# Substitutions in a minibinder against a major tail protein

The target was a major tail protein from environmental samples, possibly a single domain of it.

Target sequence: MAKQSGLGDYIAVDDSGGTVRDISDNITSVEFGNTQNLLDSTTISKSAMERLIGLGDVSWSLSGVFDAASNKSHDVFKTKSGTRTVTYSIGGNTSGNPTVSTECLVGEYNVSRGTDGAATWSVTMALQSGTVATWGTV

Starting binder sequence: DERARLAAIARAAVEFLAPGATEVSERLKEEDGRPVVEIPFRDGSGLRNLVRVEGDRFSFRREFESQ

Computed backbone of the complex, before any changes:
Amino acid sequence: MAKQSGLGDYIAVDDSGGTVRDISDNITSVEFGNTQNLLDSTTISKSAMERLIGLGDVSWSLSGVFDAASNKSHDVFKTKSGTRTVTYSIGGNTSGNPTVSTECLVGEYNVSRGTDGAATWSVTMALQSGTVATWGTV
Amino acid sequence: DERARLAAIARAAVEFLAPGATEVSERLKEEDGRPVVEIPFRDGSGLRNLVRVEGDRFSFRREFESQ
């Protein structure tokens, strides 16, 4: 019944024209990672964690069910040109939830058909050189 | 000692990303001679999550339908 709108998360990505598009309901999986100096924390507070995972070299991997509708995932990713602001708010775009915005370039965008005949898509994106990721709260 | 450090980071990440996580299962493993900590868990909506920490790398994956 309830849609998987970014798993209850908020996920928005600029299209190639620079317009923010909410693609939360196209997403079945969100993965992000970074290679950072995860140095010296044997006890990590919420604020320390915000600093730790908000540093550079961030990469994204998103996937979901294919949706060719205007302003949805395919429309956003079919044209790779331009930088994209990626905004991800864990638990939704509600005050107090963790959120991050990153300026990224689109890497691979793939559409494939699984063994059940359903079309799925995936995209990778990487932090644009010379920019920083900033975690915060909505 | 390195494993304990990675585990502490992974546990803190779970608390930051999904307060109130359930069915938390910490896994210590070794890949290519390097220690790896993975914590699969369910968030408050029942979705599958995975935190992974190895060396200087952190990743977080969240999904609600099988691949």

All structures and binding effects described here were computed, and none was measured.

1. With asparagine in place of Arg57 and tyrosine in place of Phe60, the binder was predicted to bind more weakly than the starting design. Both positions lay on its fourth strand, where Arg57 had only grazed the target, while Phe60 had paired backbones with target Phe32 and packed against it. The variant could not be placed reliably, leaving the cause open.

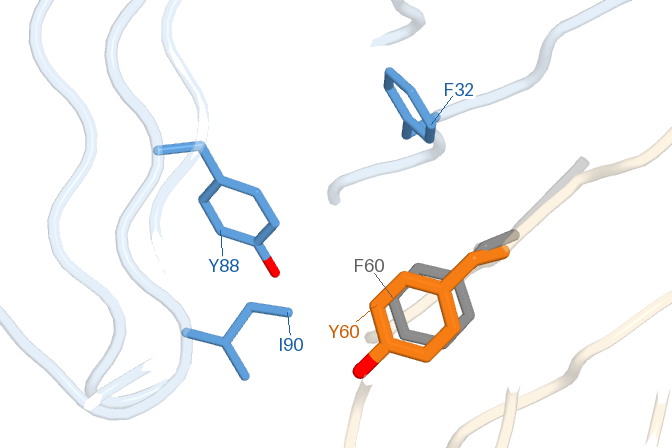
Tyrosine in place of Phe60 near target Phe32, Tyr88 and Ile90, with the old side chain gray, the new one orange and target residues blue. Only one of the repeated predictions is pictured each time, with dashes for its possible hydrogen bonds; the text goes by what most predictions agree on, which may be fewer bonds.

2. Glutamate in place of Ser59 and proline in place of Arg62 weakened the modelled interaction. Ser59 had made little contact, but Arg62, further along the fourth strand, had formed a salt bridge with target Asp9 and a backbone hydrogen bond with target Val30. No dependable pose emerged, though proline, lacking both the charge and a backbone NH, seemed a poor fit.

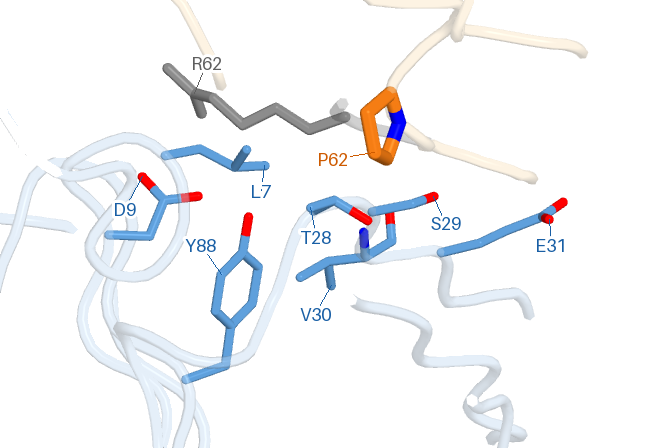
Proline in place of Arg62, overlaid on the earlier pose, near target Asp9 and Val30.

3. Isoleucine in place of Ala13, lysine in place of Asp56 and tryptophan in place of Phe58 were together predicted to be helpful, giving the best design so far. Ile13, on the first helix, still met target Met49. Lys56, in a loop, kept the backbone bond to target Gln36 and added a hydrogen bond to target Asn37. On the fourth strand, Trp58 retained the packing on target Phe32 and Ile53 and gained packing and another hydrogen bond with target Asn34. A larger ring with an NH donor may have suited this partly polar site, but the substitutions shared the credit.

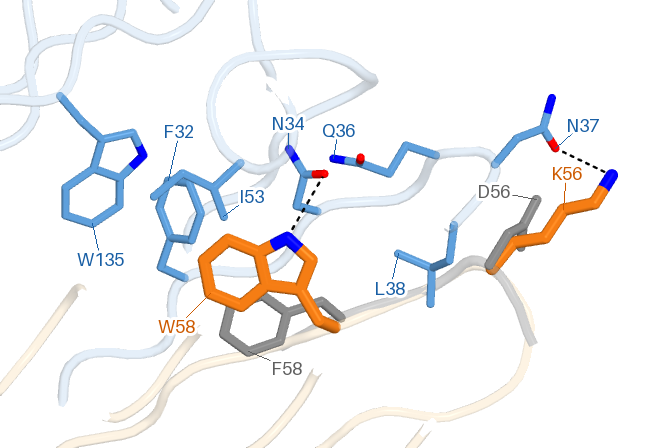
Tryptophan in place of Phe58 and lysine in place of Asp56, near target Phe32, Asn34, Gln36 and Asn37.

4. A variant with isoleucine in place of Ala8, histidine in place of Arg62 and tyrosine in place of Phe64 was predicted to bind much more weakly. Helical Ala8 had rested on target Thr42, and loop residue Phe64 on target Gly6 and Thr28. The new arrangement was uncertain, but a shorter, mostly neutral histidine would probably not sustain the salt bridge to target Asp9.

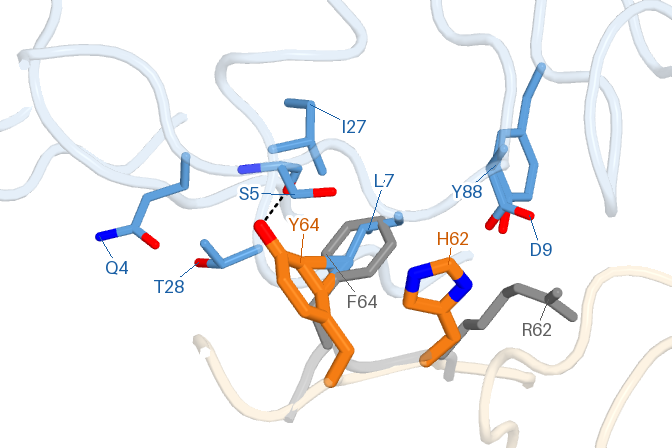
Tyrosine in place of Phe64 and histidine in place of Arg62, near target Leu7, Asp9 and Thr28.

5. With tyrosine in place of Val53 and leucine in place of Phe64, the modelled interaction became much stronger, and both were carried forward. Tyr53, on the third strand, packed against target Leu38, which valine had scarcely reached. Leu64 kept its contacts with target Thr28 and traded target Gly6 for Leu7, plausibly a better aliphatic match. Elsewhere, binder Arg5 met target Thr42, while target Leu52 gained packing from binder Ile9 and a hydrogen bond from Trp58 to its backbone. Either substitution could have driven the gain.

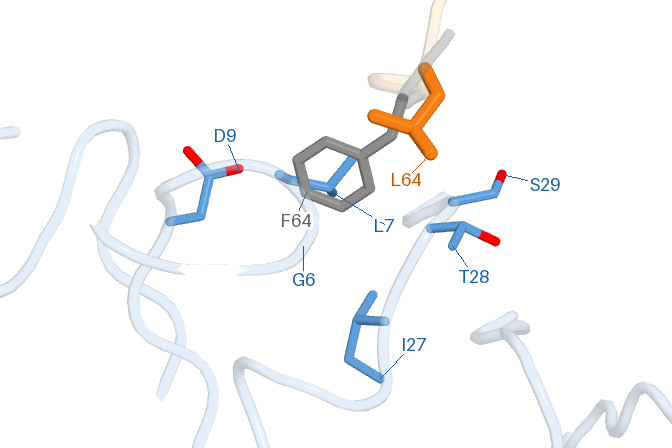
Leucine in place of Phe64, near target Gly6, Leu7 and Thr28.

6. Methionine in place of Gly55 and alanine in place of Phe60 were predicted to be very harmful. Gly55 had sat in a loop at the interface's edge, and Phe60 had covered target Ile90. Lost hydrophobic packing or a strained loop could have been responsible, but there was no trustworthy pose to inspect.

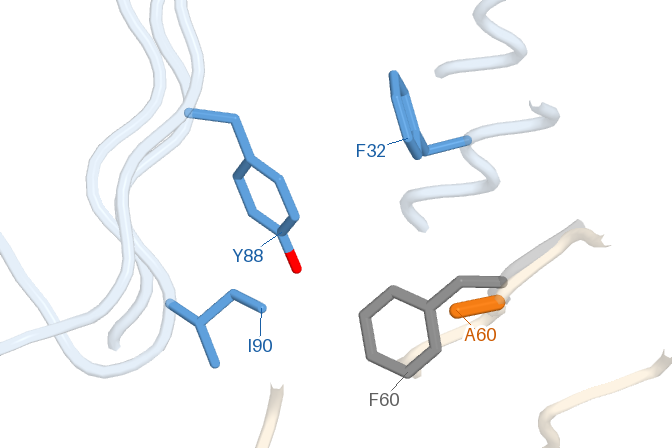
Alanine in place of Phe60, near target Phe32, Tyr88 and Ile90.

7. Isoleucine in place of Leu47, glutamate in place of Lys56 and tyrosine in place of Phe60 made the modelled interaction much weaker. Each position kept its contacts, including loop residue 47 against target Leu7. Elsewhere, the recently gained contacts with target Thr42 and Leu52 disappeared while others formed, suggesting a shift in how the binder sat.

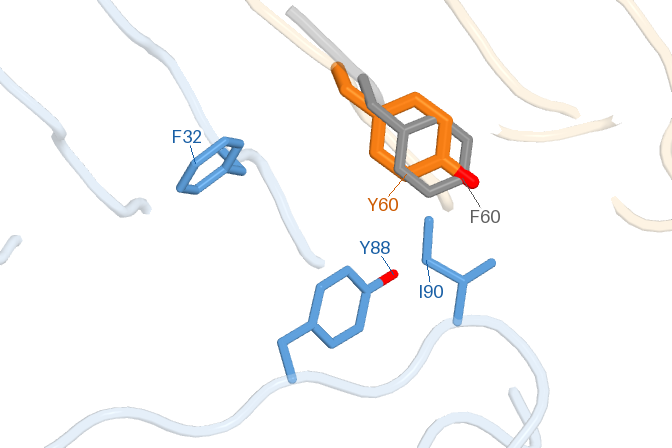
Tyrosine in place of Phe60, beside target Phe32, Tyr88 and Ile90.

8. With histidine in place of Arg62 and isoleucine in place of Leu64, predicted binding was much weaker. No reliable complex was obtained. Losing the salt bridge to target Asp9 was again a plausible cause, although a beta-branched residue might also have fitted poorly against target Leu7 and Thr28.

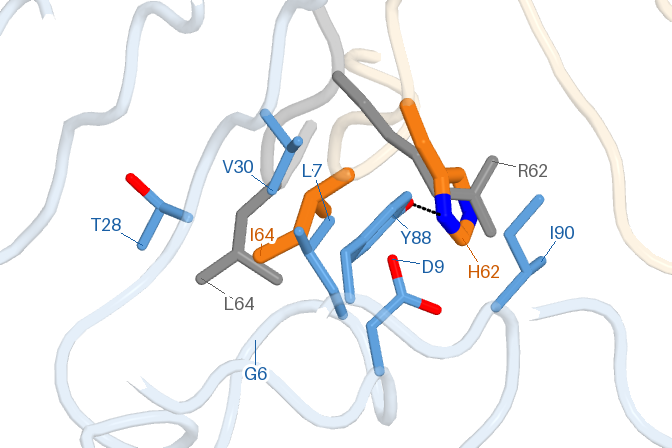
Histidine in place of Arg62 and isoleucine in place of Leu64, near target Leu7, Asp9 and Thr28.

9. Aspartate in place of Lys56, phenylalanine in place of Trp58 and proline in place of Leu64 were predicted to be very harmful. The pose was unresolved. On chemical grounds, phenylalanine could not donate tryptophan's hydrogen bond to target Leu52, and proline may have disrupted backbone pairing with target Thr28.

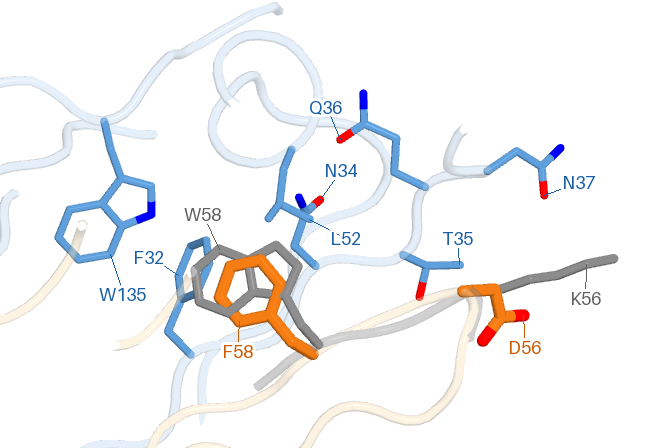
Phenylalanine in place of Trp58 and aspartate in place of Lys56, overlaid on the earlier pose, near target Asn34, Gln36 and Leu52.

10. The variant with phenylalanine in place of Leu6 and tyrosine in place of Phe16 was predicted to bind more tightly and became the best design so far. Both lay on the first helix, where position 6 made no lasting target contact before or after. Tyr16 stayed against target Ile53 and Trp135 but left target Met49, which binder Ile13 picked up. Binder Arg5 lost a salt bridge to target Asp40, so the contacts offered no clear explanation for the gain.

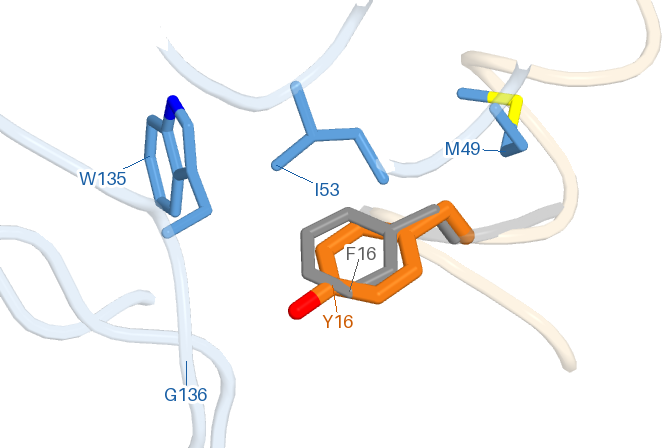
Tyrosine in place of Phe16, near target Met49, Ile53 and Trp135.

11. Tryptophan in place of Leu28 and arginine in place of Gly44 greatly weakened the modelled interaction. Neither position, on the first strand and in a loop respectively, engaged the target steadily in either form. Yet the fourth strand lost contacts with target Trp135, Ile90 and Ser29, hinting at an indirect effect through the binder's fold.

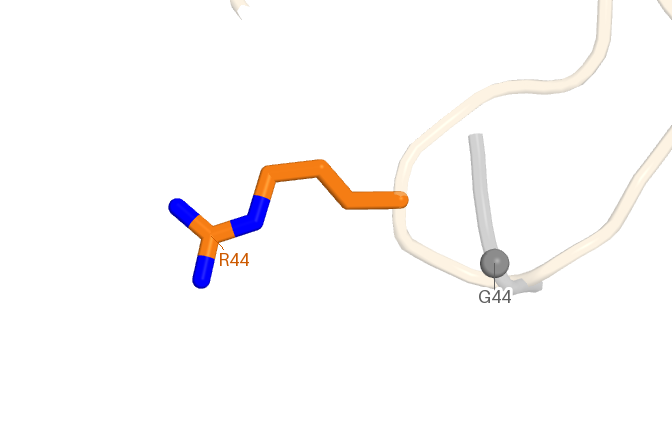
Arginine in place of Gly44, with the old binder overlaid on the new pose and no target residue close enough to draw.

12. With phenylalanine in place of Arg57 and glutamine in place of Arg61, the binder was predicted to bind far more weakly. Arg57 had lain on target Thr35 and hydrogen-bonded to target Ser59, whereas Phe57 only packed against target Gly33 and Asn34. Gln61 still touched target Glu31, but without the salt bridge. Packing apparently did not compensate for these polar links.

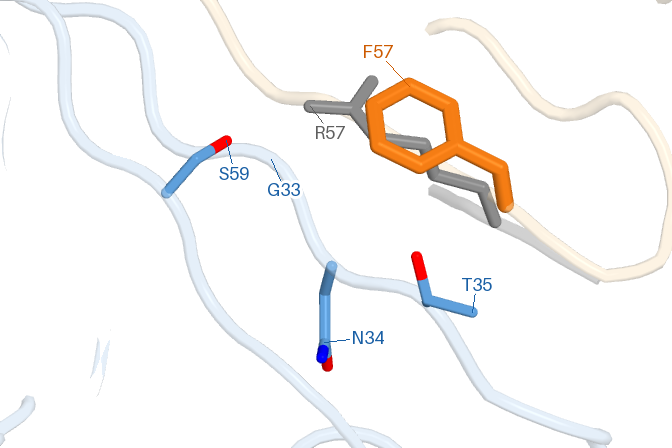
Phenylalanine in place of Arg57, near target Gly33, Asn34, Thr35 and Ser59.

13. Lysine in place of Tyr16 and alanine in place of Leu64 were predicted to be very harmful. Lys16 still reached target Ile53 and Trp135, but brought a charge to a largely hydrophobic patch. Ala64 preserved the backbone bond while losing the packing on target Leu7 and Thr28. Both changes probably reduced the buried nonpolar surface.

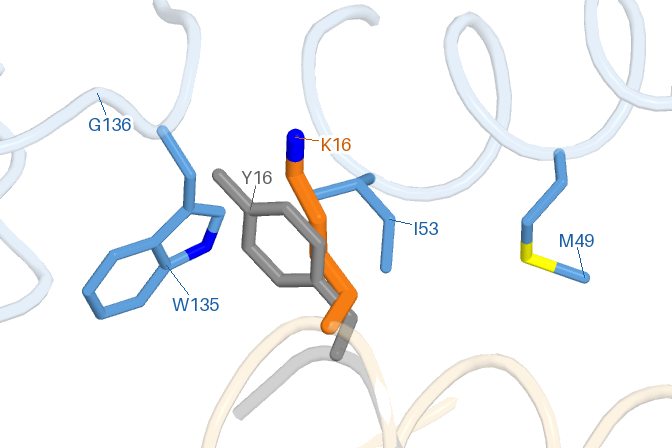
Lysine in place of Tyr16, near target Met49, Ile53 and Trp135.

14. Phenylalanine in place of Tyr53 and tryptophan in place of Glu63 left the modelled interaction much weaker. Tyr53 by now only brushed the target, and Phe53 made no persistent contact. On the fourth strand, Trp63 lost glutamate's hydrogen bond to target Ser29, and neighboring Leu64 came off target Leu7, so the bulky ring may have unsettled this end of the strand.

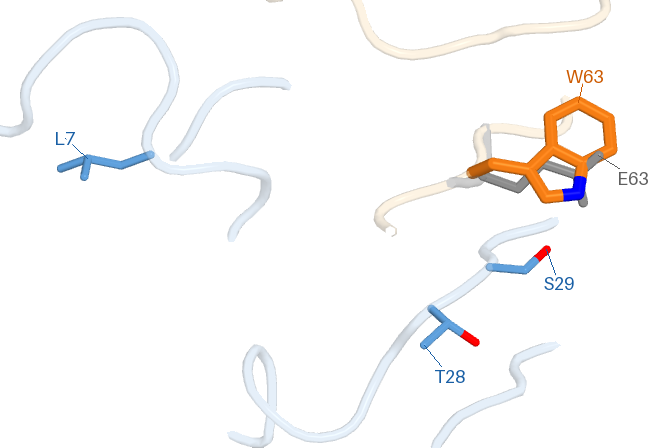
Tryptophan in place of Glu63, near target Leu7, Thr28 and Ser29.

15. Aspartate in place of Lys56 and phenylalanine in place of Trp58 restored two starting residues, and predicted binding became much weaker. Asp56 kept the backbone bond to target Gln36. Phe58 held on to target Phe32, Asn34 and Ile53, but lost target Trp135 and both the packing and the hydrogen bond with target Leu52. This pointed toward the indole, although the charge reversal at position 56 could also have mattered.

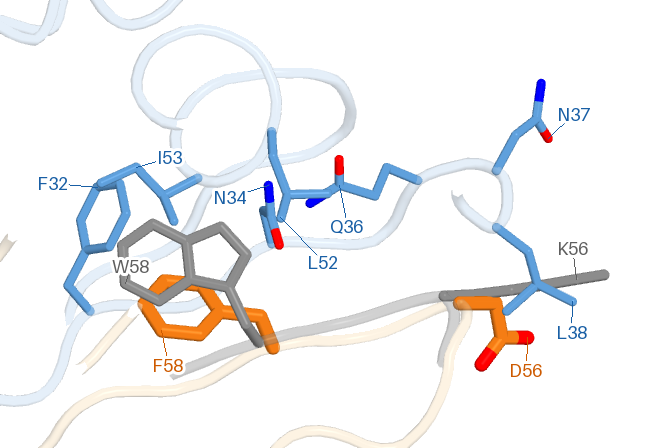
Phenylalanine in place of Trp58 and aspartate in place of Lys56, near target Phe32, Gln36, Leu52 and Ile53.

16. Arginine in place of Leu47, tyrosine in place of Ser59 and methionine in place of Leu64 were together predicted to be very harmful. All gained contacts: Arg47 bonded to the target's Asp9 and Leu7 backbone, Tyr59 lay on target Glu31, and Met64 reached target Gly6. However, binder Arg5, Arg62 and Glu63 lost contacts with target Thr42, Ile90 and Ser29, respectively. These exchanges did not readily explain so large a drop.

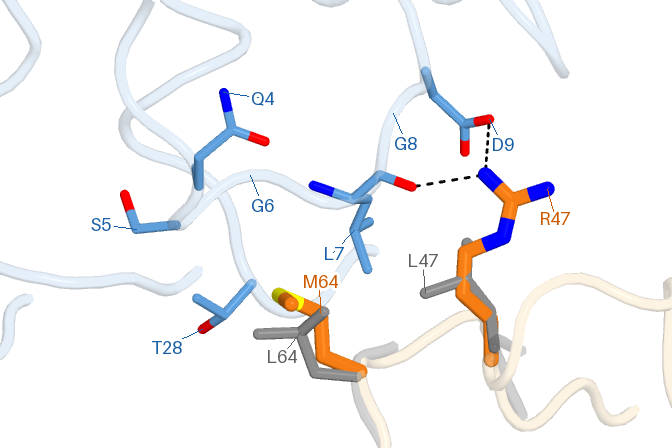
Methionine in place of Leu64 and arginine in place of Leu47, near target Gly6, Leu7, Asp9 and Thr28.

17. With isoleucine in place of Leu47, methionine in place of Arg57 and tyrosine in place of Leu64, the modelled interaction weakened sharply. Ile47 stayed on target Leu7, but Tyr64 packed against target Gly6 instead of Leu7 and Thr28. Met57 lacked the hydrogen bond to target Ser59, and the strand's polar links to target Glu31 and Ser29 also went, suggesting an accumulation of losses.

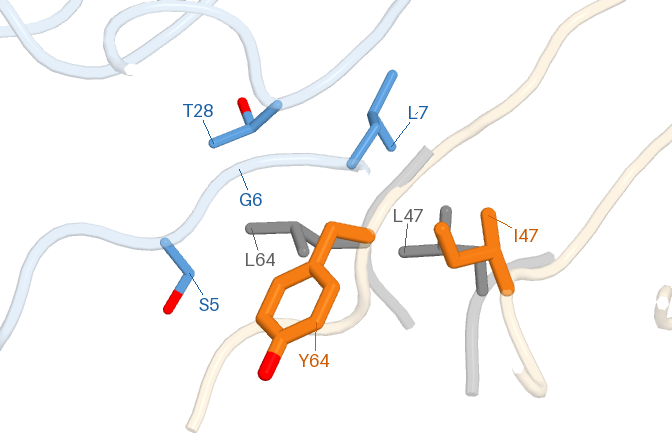
Tyrosine in place of Leu64 and isoleucine in place of Leu47, near target Gly6, Leu7 and Thr28.

18. A variant with phenylalanine in place of Arg57 and aspartate in place of Glu63 was predicted to bind much more weakly. Phe57 lay along target Gly33 to Thr35 without bonding to target Ser59. Asp63, a methylene shorter than glutamate, hardly reached target Ser29, and binder Arg61 lost its salt bridge to target Glu31. The missing polar contacts were again a likely cause.

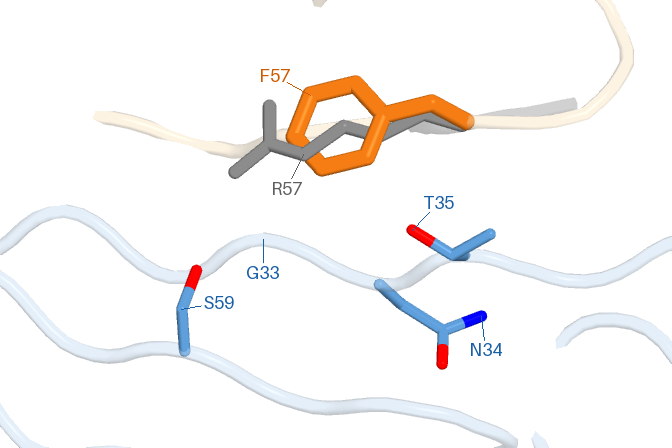
Phenylalanine in place of Arg57, beside target Gly33, Asn34, Thr35 and Ser59.

The best design overall was variant 10, which carried Phe6, Ile13, Tyr16, Tyr53, Lys56, Trp58 and Leu64. It was predicted to bind much more tightly than the starting design, with a confidently modelled interface.

Final binder sequence: DERARFAAIARAIVEYLAPGATEVSERLKEEDGRPVVEIPFRDGSGLRNLVRYEGKRWSFRRELESQ

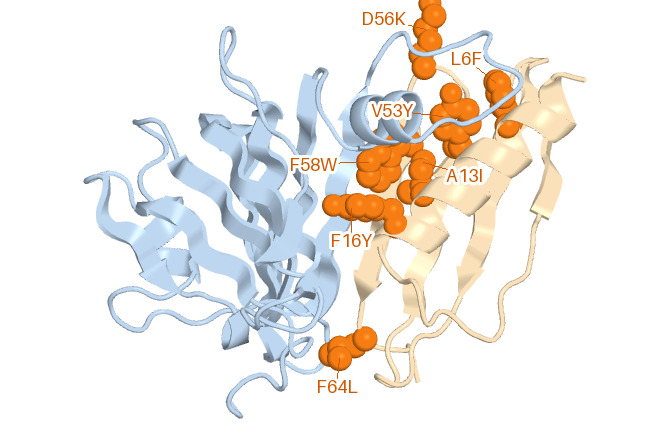
The final complex, with the target pale blue, the binder pale orange and side chains that differ from the start as orange spheres.

For this target, the predictions favored a binder strand and its flanking loops pairing through the backbone at positions 56, 58, 60, 62 and 64 with target Gln36, Asn34, Phe32, Val30 and Thr28. Side-chain preferences were less certain, because substitutions always came in groups. The favored packing set was Trp58 (alongside Lys56) against target Phe32, Leu52 and Trp135, Phe60 against target Ile90, and leucines at 47 and 64 against target Leu7. Long polar side chains complemented it, with Arg57, Arg61, Arg62 and Glu63 reaching target Ser59, Glu31, Asp9 and Ser29, respectively. On the helix, aliphatic Ile9 and Ile13 and aromatic Tyr16 covered target Ile44, Met49, Leu52, Ile53 and Trp135.

The predictions disfavored variants that put proline in the pairing segment, removed its arginines, replaced Phe60 or Glu63, or shrank Trp58 or Leu64. Neither extra local contacts nor distance from the interface ensured that a substitution would be predicted to be harmless.